# Nanobody swaps against TBC1 domain family member 25

The target is TBC1 domain family member 25 from Passeriformes, possibly a single domain of it: MAAAAGGGVSPGGGAALEEESEVVRVRVKKSEGQQPPEFRSFAVDPQITSLDVLQHILARAFDLQGKKSFSLSFAARDGQGQDTFVPLLSDSDLVTAFTWARPILRLRLDVRNPPESE

The starting nanobody binder, numbered sequentially along its chain: QVQLVESGGGLVQAGGSLRLSCAASGRTSSIFNMGWFRQAQGKEREFVATILIEIGRTYYTNSVKGRFTISRDDATNTVYLQMNSLKPEDTAIYYCAAQVNIELFGPSKADGYDYWGQGTQVTVSS

Predicted starting complex, target first:
Amino acid sequence: MAAAAGGGVSPGGGAALEEESEVVRVRVKKSEGQQPPEFRSFAVDPQITSLDVLQHILARAFDLQGKKSFSLSFAARDGQGQDTFVPLLSDSDLVTAFTWARPILRLRLDVRNPPESE
Amino acid sequence: QVQLVESGGGLVQAGGSLRLSCAASGRTSSIFNMGWFRQAQGKEREFVATILIEIGRTYYTNSVKGRFTISRDDATNTVYLQMNSLKPEDTAIYYCAAQVNIELFGPSKADGYDYWGQGTQVTVSS
């Protein structure tokens, strides 16, 4: 959920962003082994958010930079009304996710545990 | 914990150039992006340009594309705005801004930026 907070943000600026472009609220569930899940929420402008930018945001948010790999998937509703998670592997996958994510894009971030046991 | 100090503003004739600088200090490793907004008298603050620090990706508002260039000196934690072909419409106070916390990622949206400089005046005479 993004709002034009306290700044009185000017409409009509930027390429493709010149007026109040719609932001997408993103809710991410991080799963890592048997640890309790962690959740983060934030808003993005879908017109300028590529997969590499999104991955960078998430790595910072969950403190994964340079240490752990992870995969991303988004929730899509199956024909039985249940959520099915679809991998996010490309910018075109992300564009698809944004078109289905109204009002909220639900993501799952799965951390790949490094081999730490000896 | 981040401080931003702008410099380089001033008076210039239309068609001229200026380069603004924004020096960041404090916990600068936490900065996700740095950029520039401007506010003309009687108008709302508007987005000009921003750069994502680690990725190097840049974003510009339409009215400055091709005339303004944002860049960063990795060694000094300084972001520059090179402003060419200046027009009277570019007259404004220019503010440096930095985003550390990512509750909103939208380069044009001021409420996503956590730290702001005091501003530097740019005046373009016709």

Every structure and binding verdict here comes from computation, not measurement.

## Round 1: R57N/F105L

What happens when the binder gives up a CDR2 charge and a CDR3 aromatic ring?

Result: Predicted binding is reduced, so the starting design remains the parent, the best so far. Binder R57 forms a salt bridge with target D52, which N57 loses. Binder F105 makes backbone hydrogen bonds with target A43 and D45 and rests against I48, V53 and I57, whereas L105 only grazes A43. Either loss could be responsible.

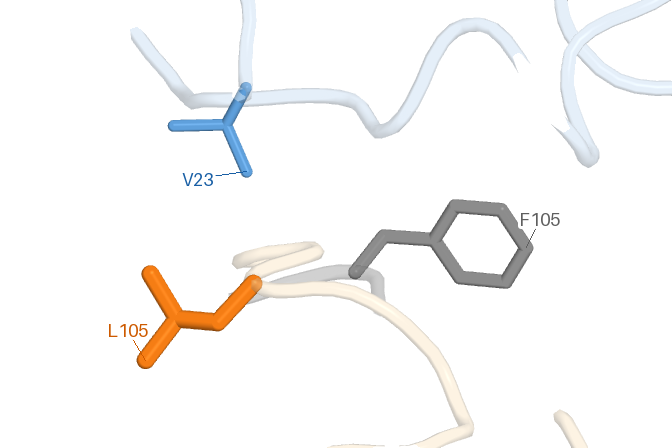
F105L near target V23, with the old side chain gray, the new one orange and target residues blue. Each close-up shows one of several predicted models, with close polar atoms joined by dashes; a bond that most other predictions lack is treated as absent in the text.

## Round 2: E54L/F105Y

How does the parent respond to leucine in CDR2 and an added hydroxyl in CDR3?

Result: The modelled interface deteriorates sharply. Parent E54 hydrogen-bonds to target H56, which a leucine side chain cannot do, and the hydroxyl may suit F105's nonpolar surroundings poorly. Both are inferences, since the variant cannot be placed reliably.

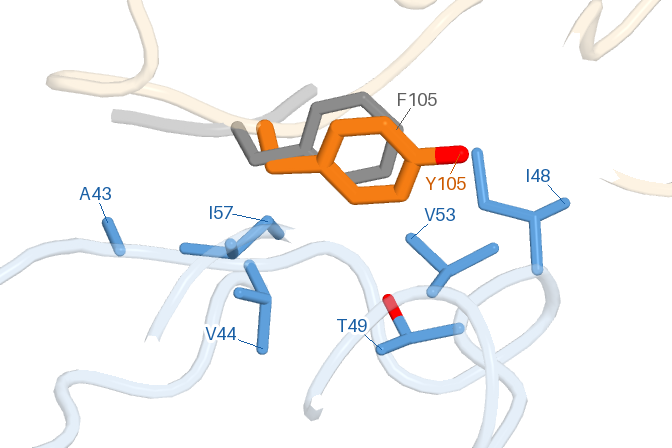
F105Y among target A43, V44, I48, V53 and I57.

## Round 3: L52V/E103P

What follows from a smaller CDR2 side chain and a CDR3 proline?

Result: Predicted binding is greatly reduced, with no dependable pose. Parent L52 touches target V53, while E103 pairs its backbone with that of target A43. Proline restricts the backbone and lacks an amide hydrogen, so it may disrupt that pairing.

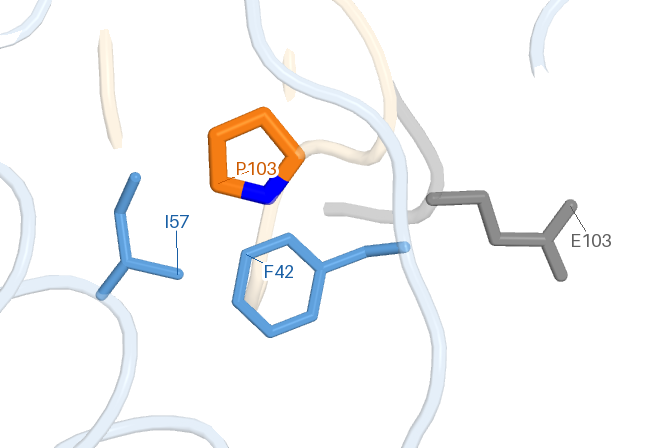
E103P beside target F42 and I57.

## Round 4: Y59W/L104Y

What do bulkier, aromatic side chains do in CDR2 and CDR3?

Result: Predicted binding is essentially unchanged, and the parent stays. Binder W59 still touches target I48 but loses tyrosine's hydrogen bond to its backbone. Binder Y104 keeps leucine's contact with target A43 and adds V23. The pose shifts, bringing new contacts with target R60, A61 and Q65, so gains may offset the loss.

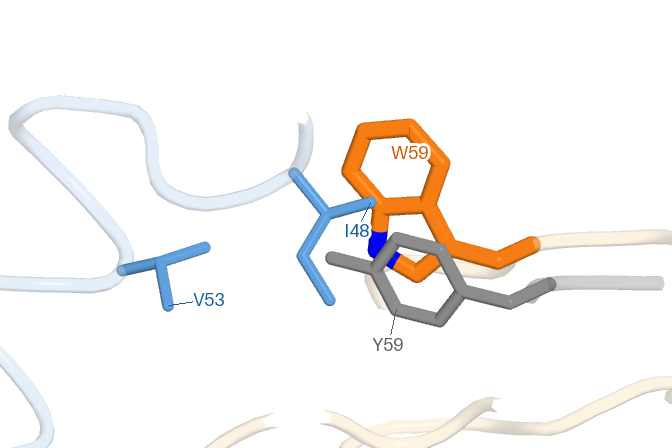
Y59W with target I48 and V53.

## Round 5: I55R/P107S

How does the binder fare with a new CDR2 charge and serine replacing a CDR3 proline?

Result: The modelled interface deteriorates severely, leaving the binder's placement uncertain. Parent I55 lies against target V53 and H56, and P107 against target I48. Both swaps make nonpolar contact residues polar, and removing proline may also loosen the loop.

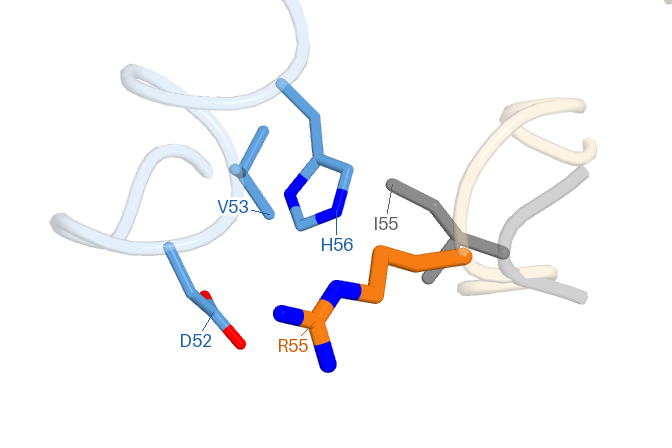
I55R near target D52, V53 and H56.

## Round 6: F32L/D111G

What comes of leucine in CDR1 together with glycine in CDR3?

Result: Predicted binding is much reduced, and no reliable pose emerges. Parent F32 covers H56, I57 and R60 on a target helix, while D111 has no lasting target contact. The missing ring is a plausible cause, though glycine could also unsettle CDR3.

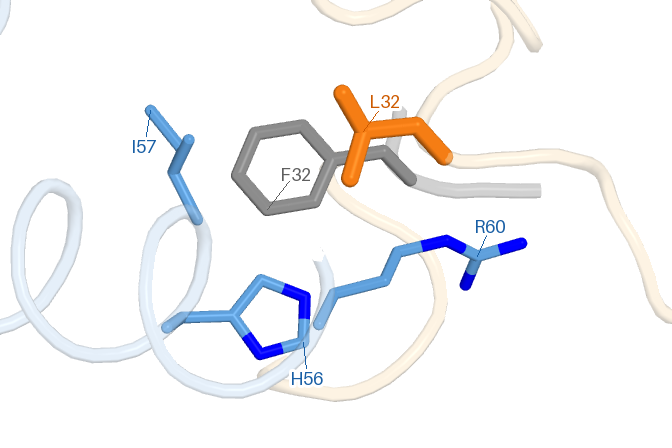
F32L against target H56, I57 and R60.

## Round 7: F32E/D111S

What if the same positions take glutamate and serine?

Result: Again the modelled interface deteriorates greatly. Glutamate could in principle pair with target R60, but there is no trustworthy pose to support that. A charge probably substitutes poorly for the broad face of binder F32, although D111 changes here too.

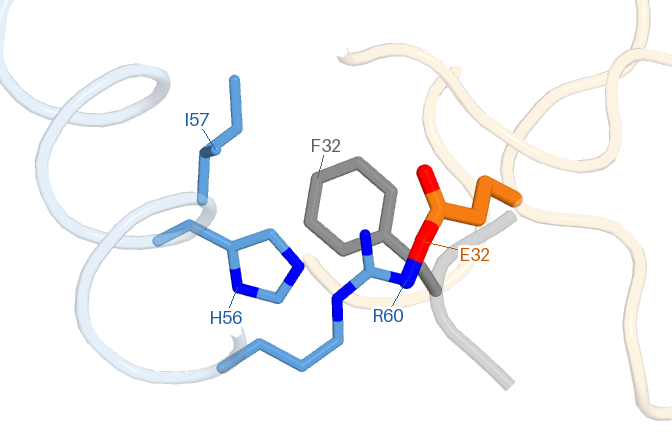
F32E with target H56, I57 and R60.

## Round 8: L52I/K109R

What is the effect of conservative swaps in CDR2 and CDR3?

Result: Predicted binding is improved, and this becomes the parent. Binder K109 only brushes target S21 and V23, whereas R109 settles against V23, as binder L104 now does too. Binder I52 trades leucine's packing on target V53 for a light touch on H56. Better coverage of V23 may explain the gain, but neither swap is tested alone.

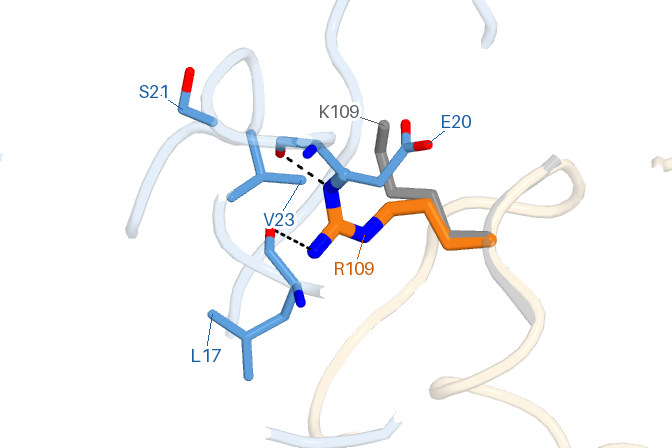
K109R near target L17, E20, S21 and V23.

## Round 9: G106R/A110G

What happens when CDR3 loses one glycine and gains another?

Result: The modelled interface improves greatly, and both swaps carry forward. Binder G106 scarcely reaches target D45 and I48, while R106 lies against the target loop residues V23 and D45. Position 110 has no steady contact before or after. Added surface and a positive charge beside D45 offer a likely explanation, though G110 may help shape the loop.

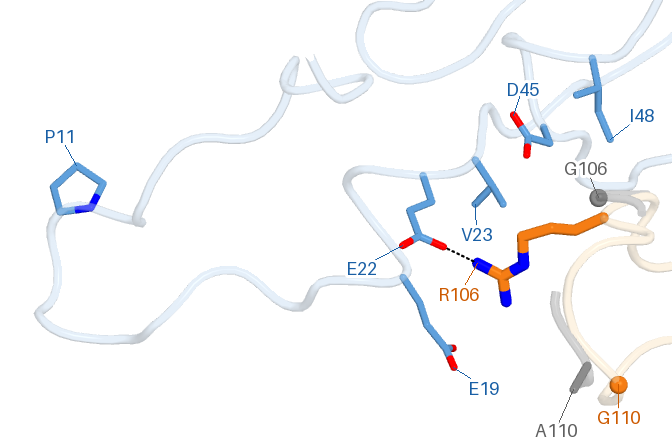
G106R/A110G with target residues including E22, V23, D45 and I48.

## Round 10: I31T/S108N

How do threonine in CDR1 and asparagine in CDR3 compare with the parent?

Result: Predicted binding is about the same, and neither swap is kept. In a shifted pose, binder position 31 loses its backbone hydrogen bond to target R60, while position 108 goes from skimming target D45 to packing against I48. These changes may cancel.

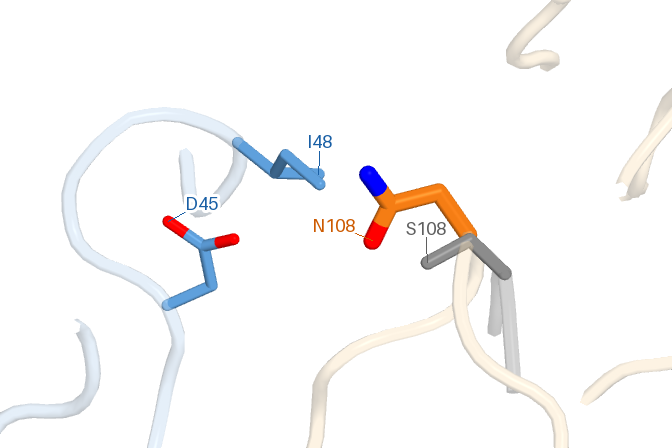
S108N beside target D45 and I48.

## Round 11: F32E/R57E

What do glutamates in both CDR1 and CDR2 bring?

Result: Predicted binding is sharply reduced, and no convincing complex is modelled. The binder loses the F32 ring that covers the target helix. Parent R57 also bonds with target S50 and D52, and a glutamate there would be expected to repel D52.

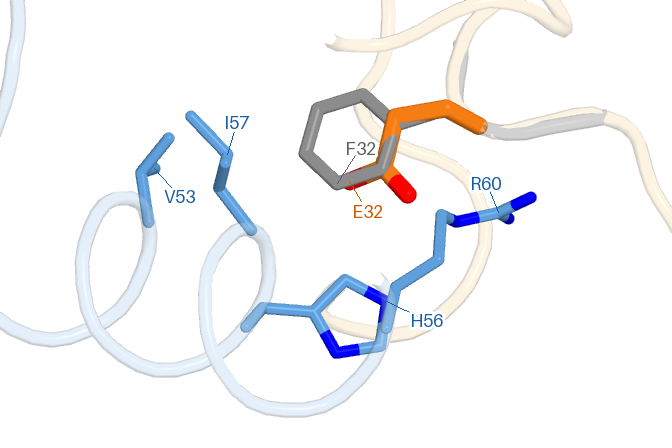
F32E near target V53, H56, I57 and R60.

## Round 12: L104R/F105G

How does CDR3 respond when neighbouring hydrophobic residues become arginine and glycine?

Result: The modelled interface deteriorates badly. Binder R104 loses leucine's contacts with target V23 and A43. Binder G105 loses phenylalanine's backbone bonds and its packing against target V44, V53 and I57. The pose shifts and binder E103 no longer pairs with target A43, suggesting that this stretch binds as a unit.

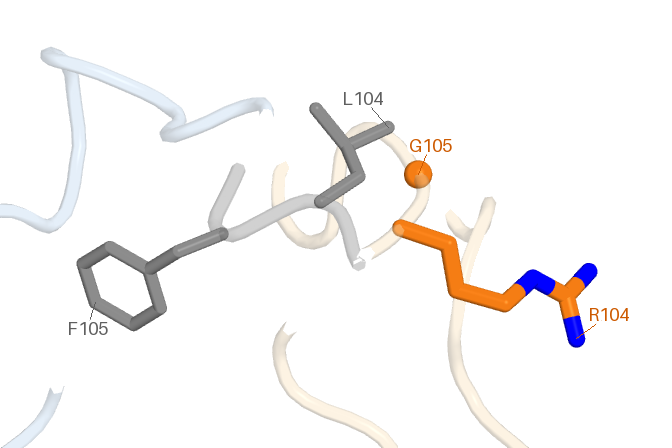
L104R/F105G, with no target residue close enough to draw.

## Round 13: Y59F/V100P

What follows from removing a CDR2 hydroxyl and adding a CDR3 proline?

Result: Predicted binding is reduced. Binder F59 keeps its contact with target I48 but loses the hydrogen bond. Binder P100 makes a backbone hydrogen bond to target R60, which valine only grazes, and binder E54 gains a salt bridge there. The contacts do not fully explain the decline, since round 4 loses the same I48 bond without net cost.

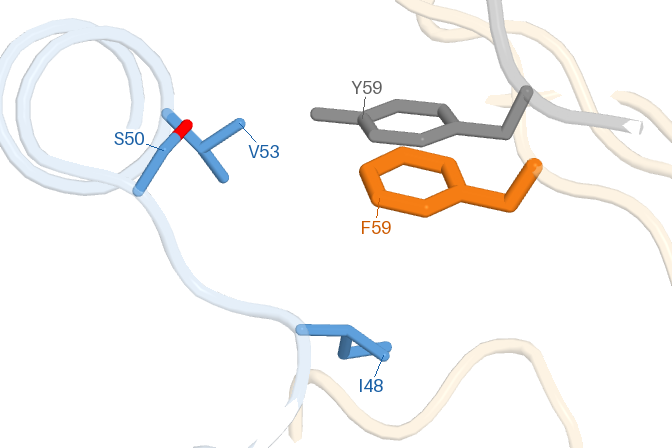
Y59F with target I48, S50 and V53.

## Round 14: E54Y/F105V

What if CDR2 gains an aromatic ring while CDR3 loses one?

Result: Predicted binding is greatly reduced. Binder Y54 loses glutamate's hydrogen bonds to target H56 and Q65. Binder V105 keeps the backbone bonds and the contact with target I57 but no longer reaches V44 or V53, and binder L104 leaves target V23. Backbone pairing alone appears insufficient.

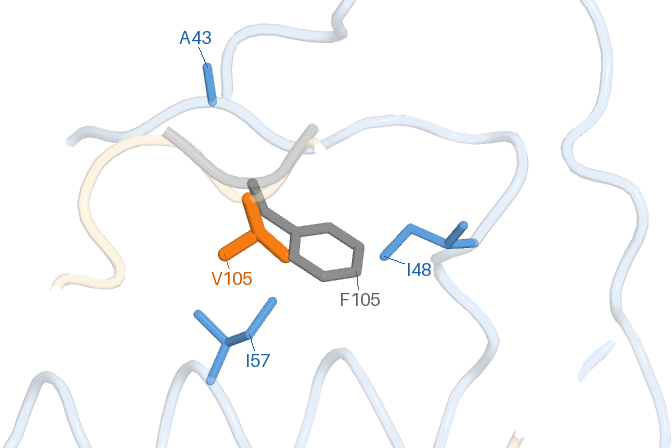
F105V near target A43, I48 and I57.

## Round 15: I55L/G112V

How does the binder fare with altered branching in CDR2 and valine replacing a CDR3 glycine?

Result: The modelled interface improves, giving a new parent. Binder L55 keeps isoleucine's contacts with target D52 and V53 and adds H56. Elsewhere, binder I52 now meets target V53, and R106 gains a salt bridge with target D45. Leucine may fit the helix better, while position 112, still without steady target contact, could act by stiffening CDR3.

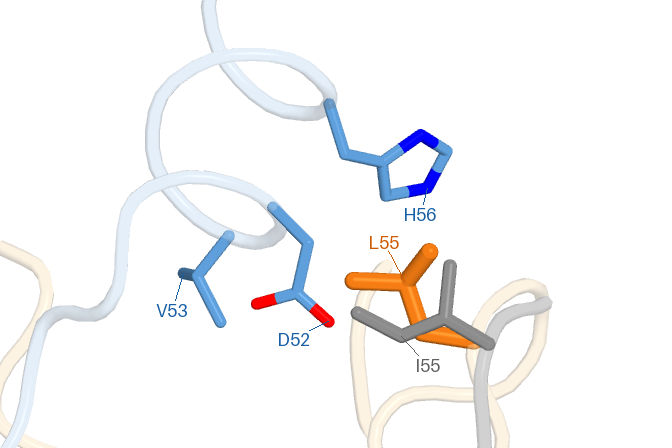
I55L against target D52, V53 and H56.

## Round 16: R57N/F105I

What do asparagine in CDR2 and isoleucine in CDR3 do to this parent?

Result: The modelled interface deteriorates steeply. Binder N57 loses arginine's bonds to target S50 and D52. Binder I105 retains the backbone pairing but gives up target I48 and V53. The pose shifts, R106 parts from target D45, and new contacts with target G14, A15 and L17 apparently cannot compensate.

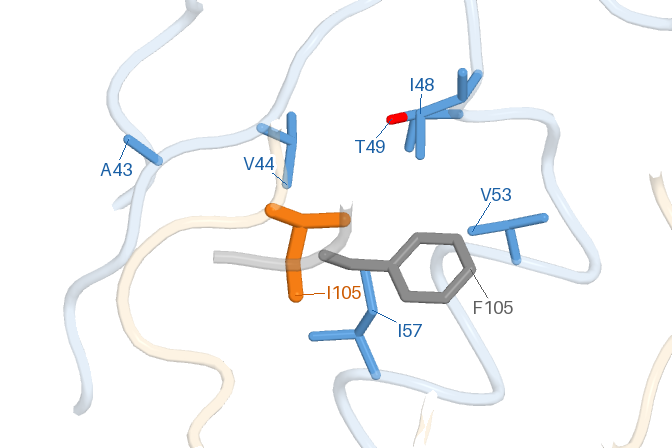
F105I among target A43, V44, I48, V53 and I57.

## The design with L52I/I55L/G106R/K109R/A110G/G112V

The best design comes from round 15 and includes the swaps of rounds 8 and 9. Its interface is confidently modelled, and predicted binding is greatly improved over the start.

Its sequence: QVQLVESGGGLVQAGGSLRLSCAASGRTSSIFNMGWFRQAQGKEREFVATIIIELGRTYYTNSVKGRFTISRDDATNTVYLQMNSLKPEDTAIYYCAAQVNIELFRPSRGDVYDYWGQGTQVTVSS

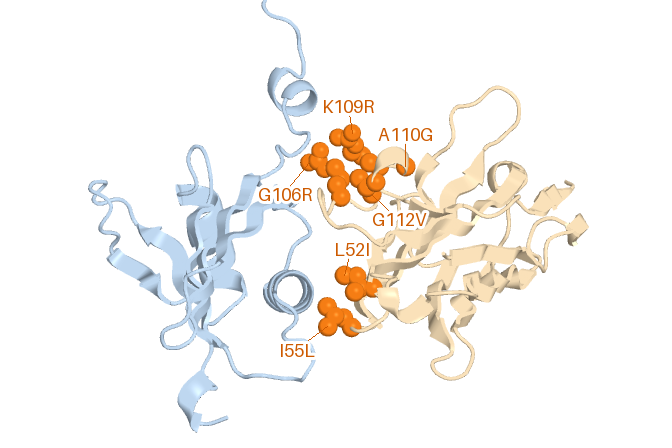
The whole final complex, target pale blue and binder pale orange, with side chains that differ from the start as orange spheres.

## What this target wants

The predictions favor a CDR3 whose backbone, at E103 and F105, pairs with the target around A43 and D45, while the F105 ring covers target V44, I48, V53 and I57. Nearby, they favor hydrophobic bulk at binder 104 against target V23 and A43, and arginine at 106 to engage target D45 and S21.

Along the target helix from D52 to R60, the favored binder presents aromatic F32, aliphatic I52 and L55, E54 beside target H56, and positive R57 opposite target D52. The backbones of binder S30 and V100 bond to target R60, while Y59 and P107 rest on target I48.

The predictions discourage replacing binder F32, R57 or F105, putting proline at 103, or adding charge at 55 or 104. Every variant with such a change fares worse, although swaps always come in pairs, so each position's share remains an inference.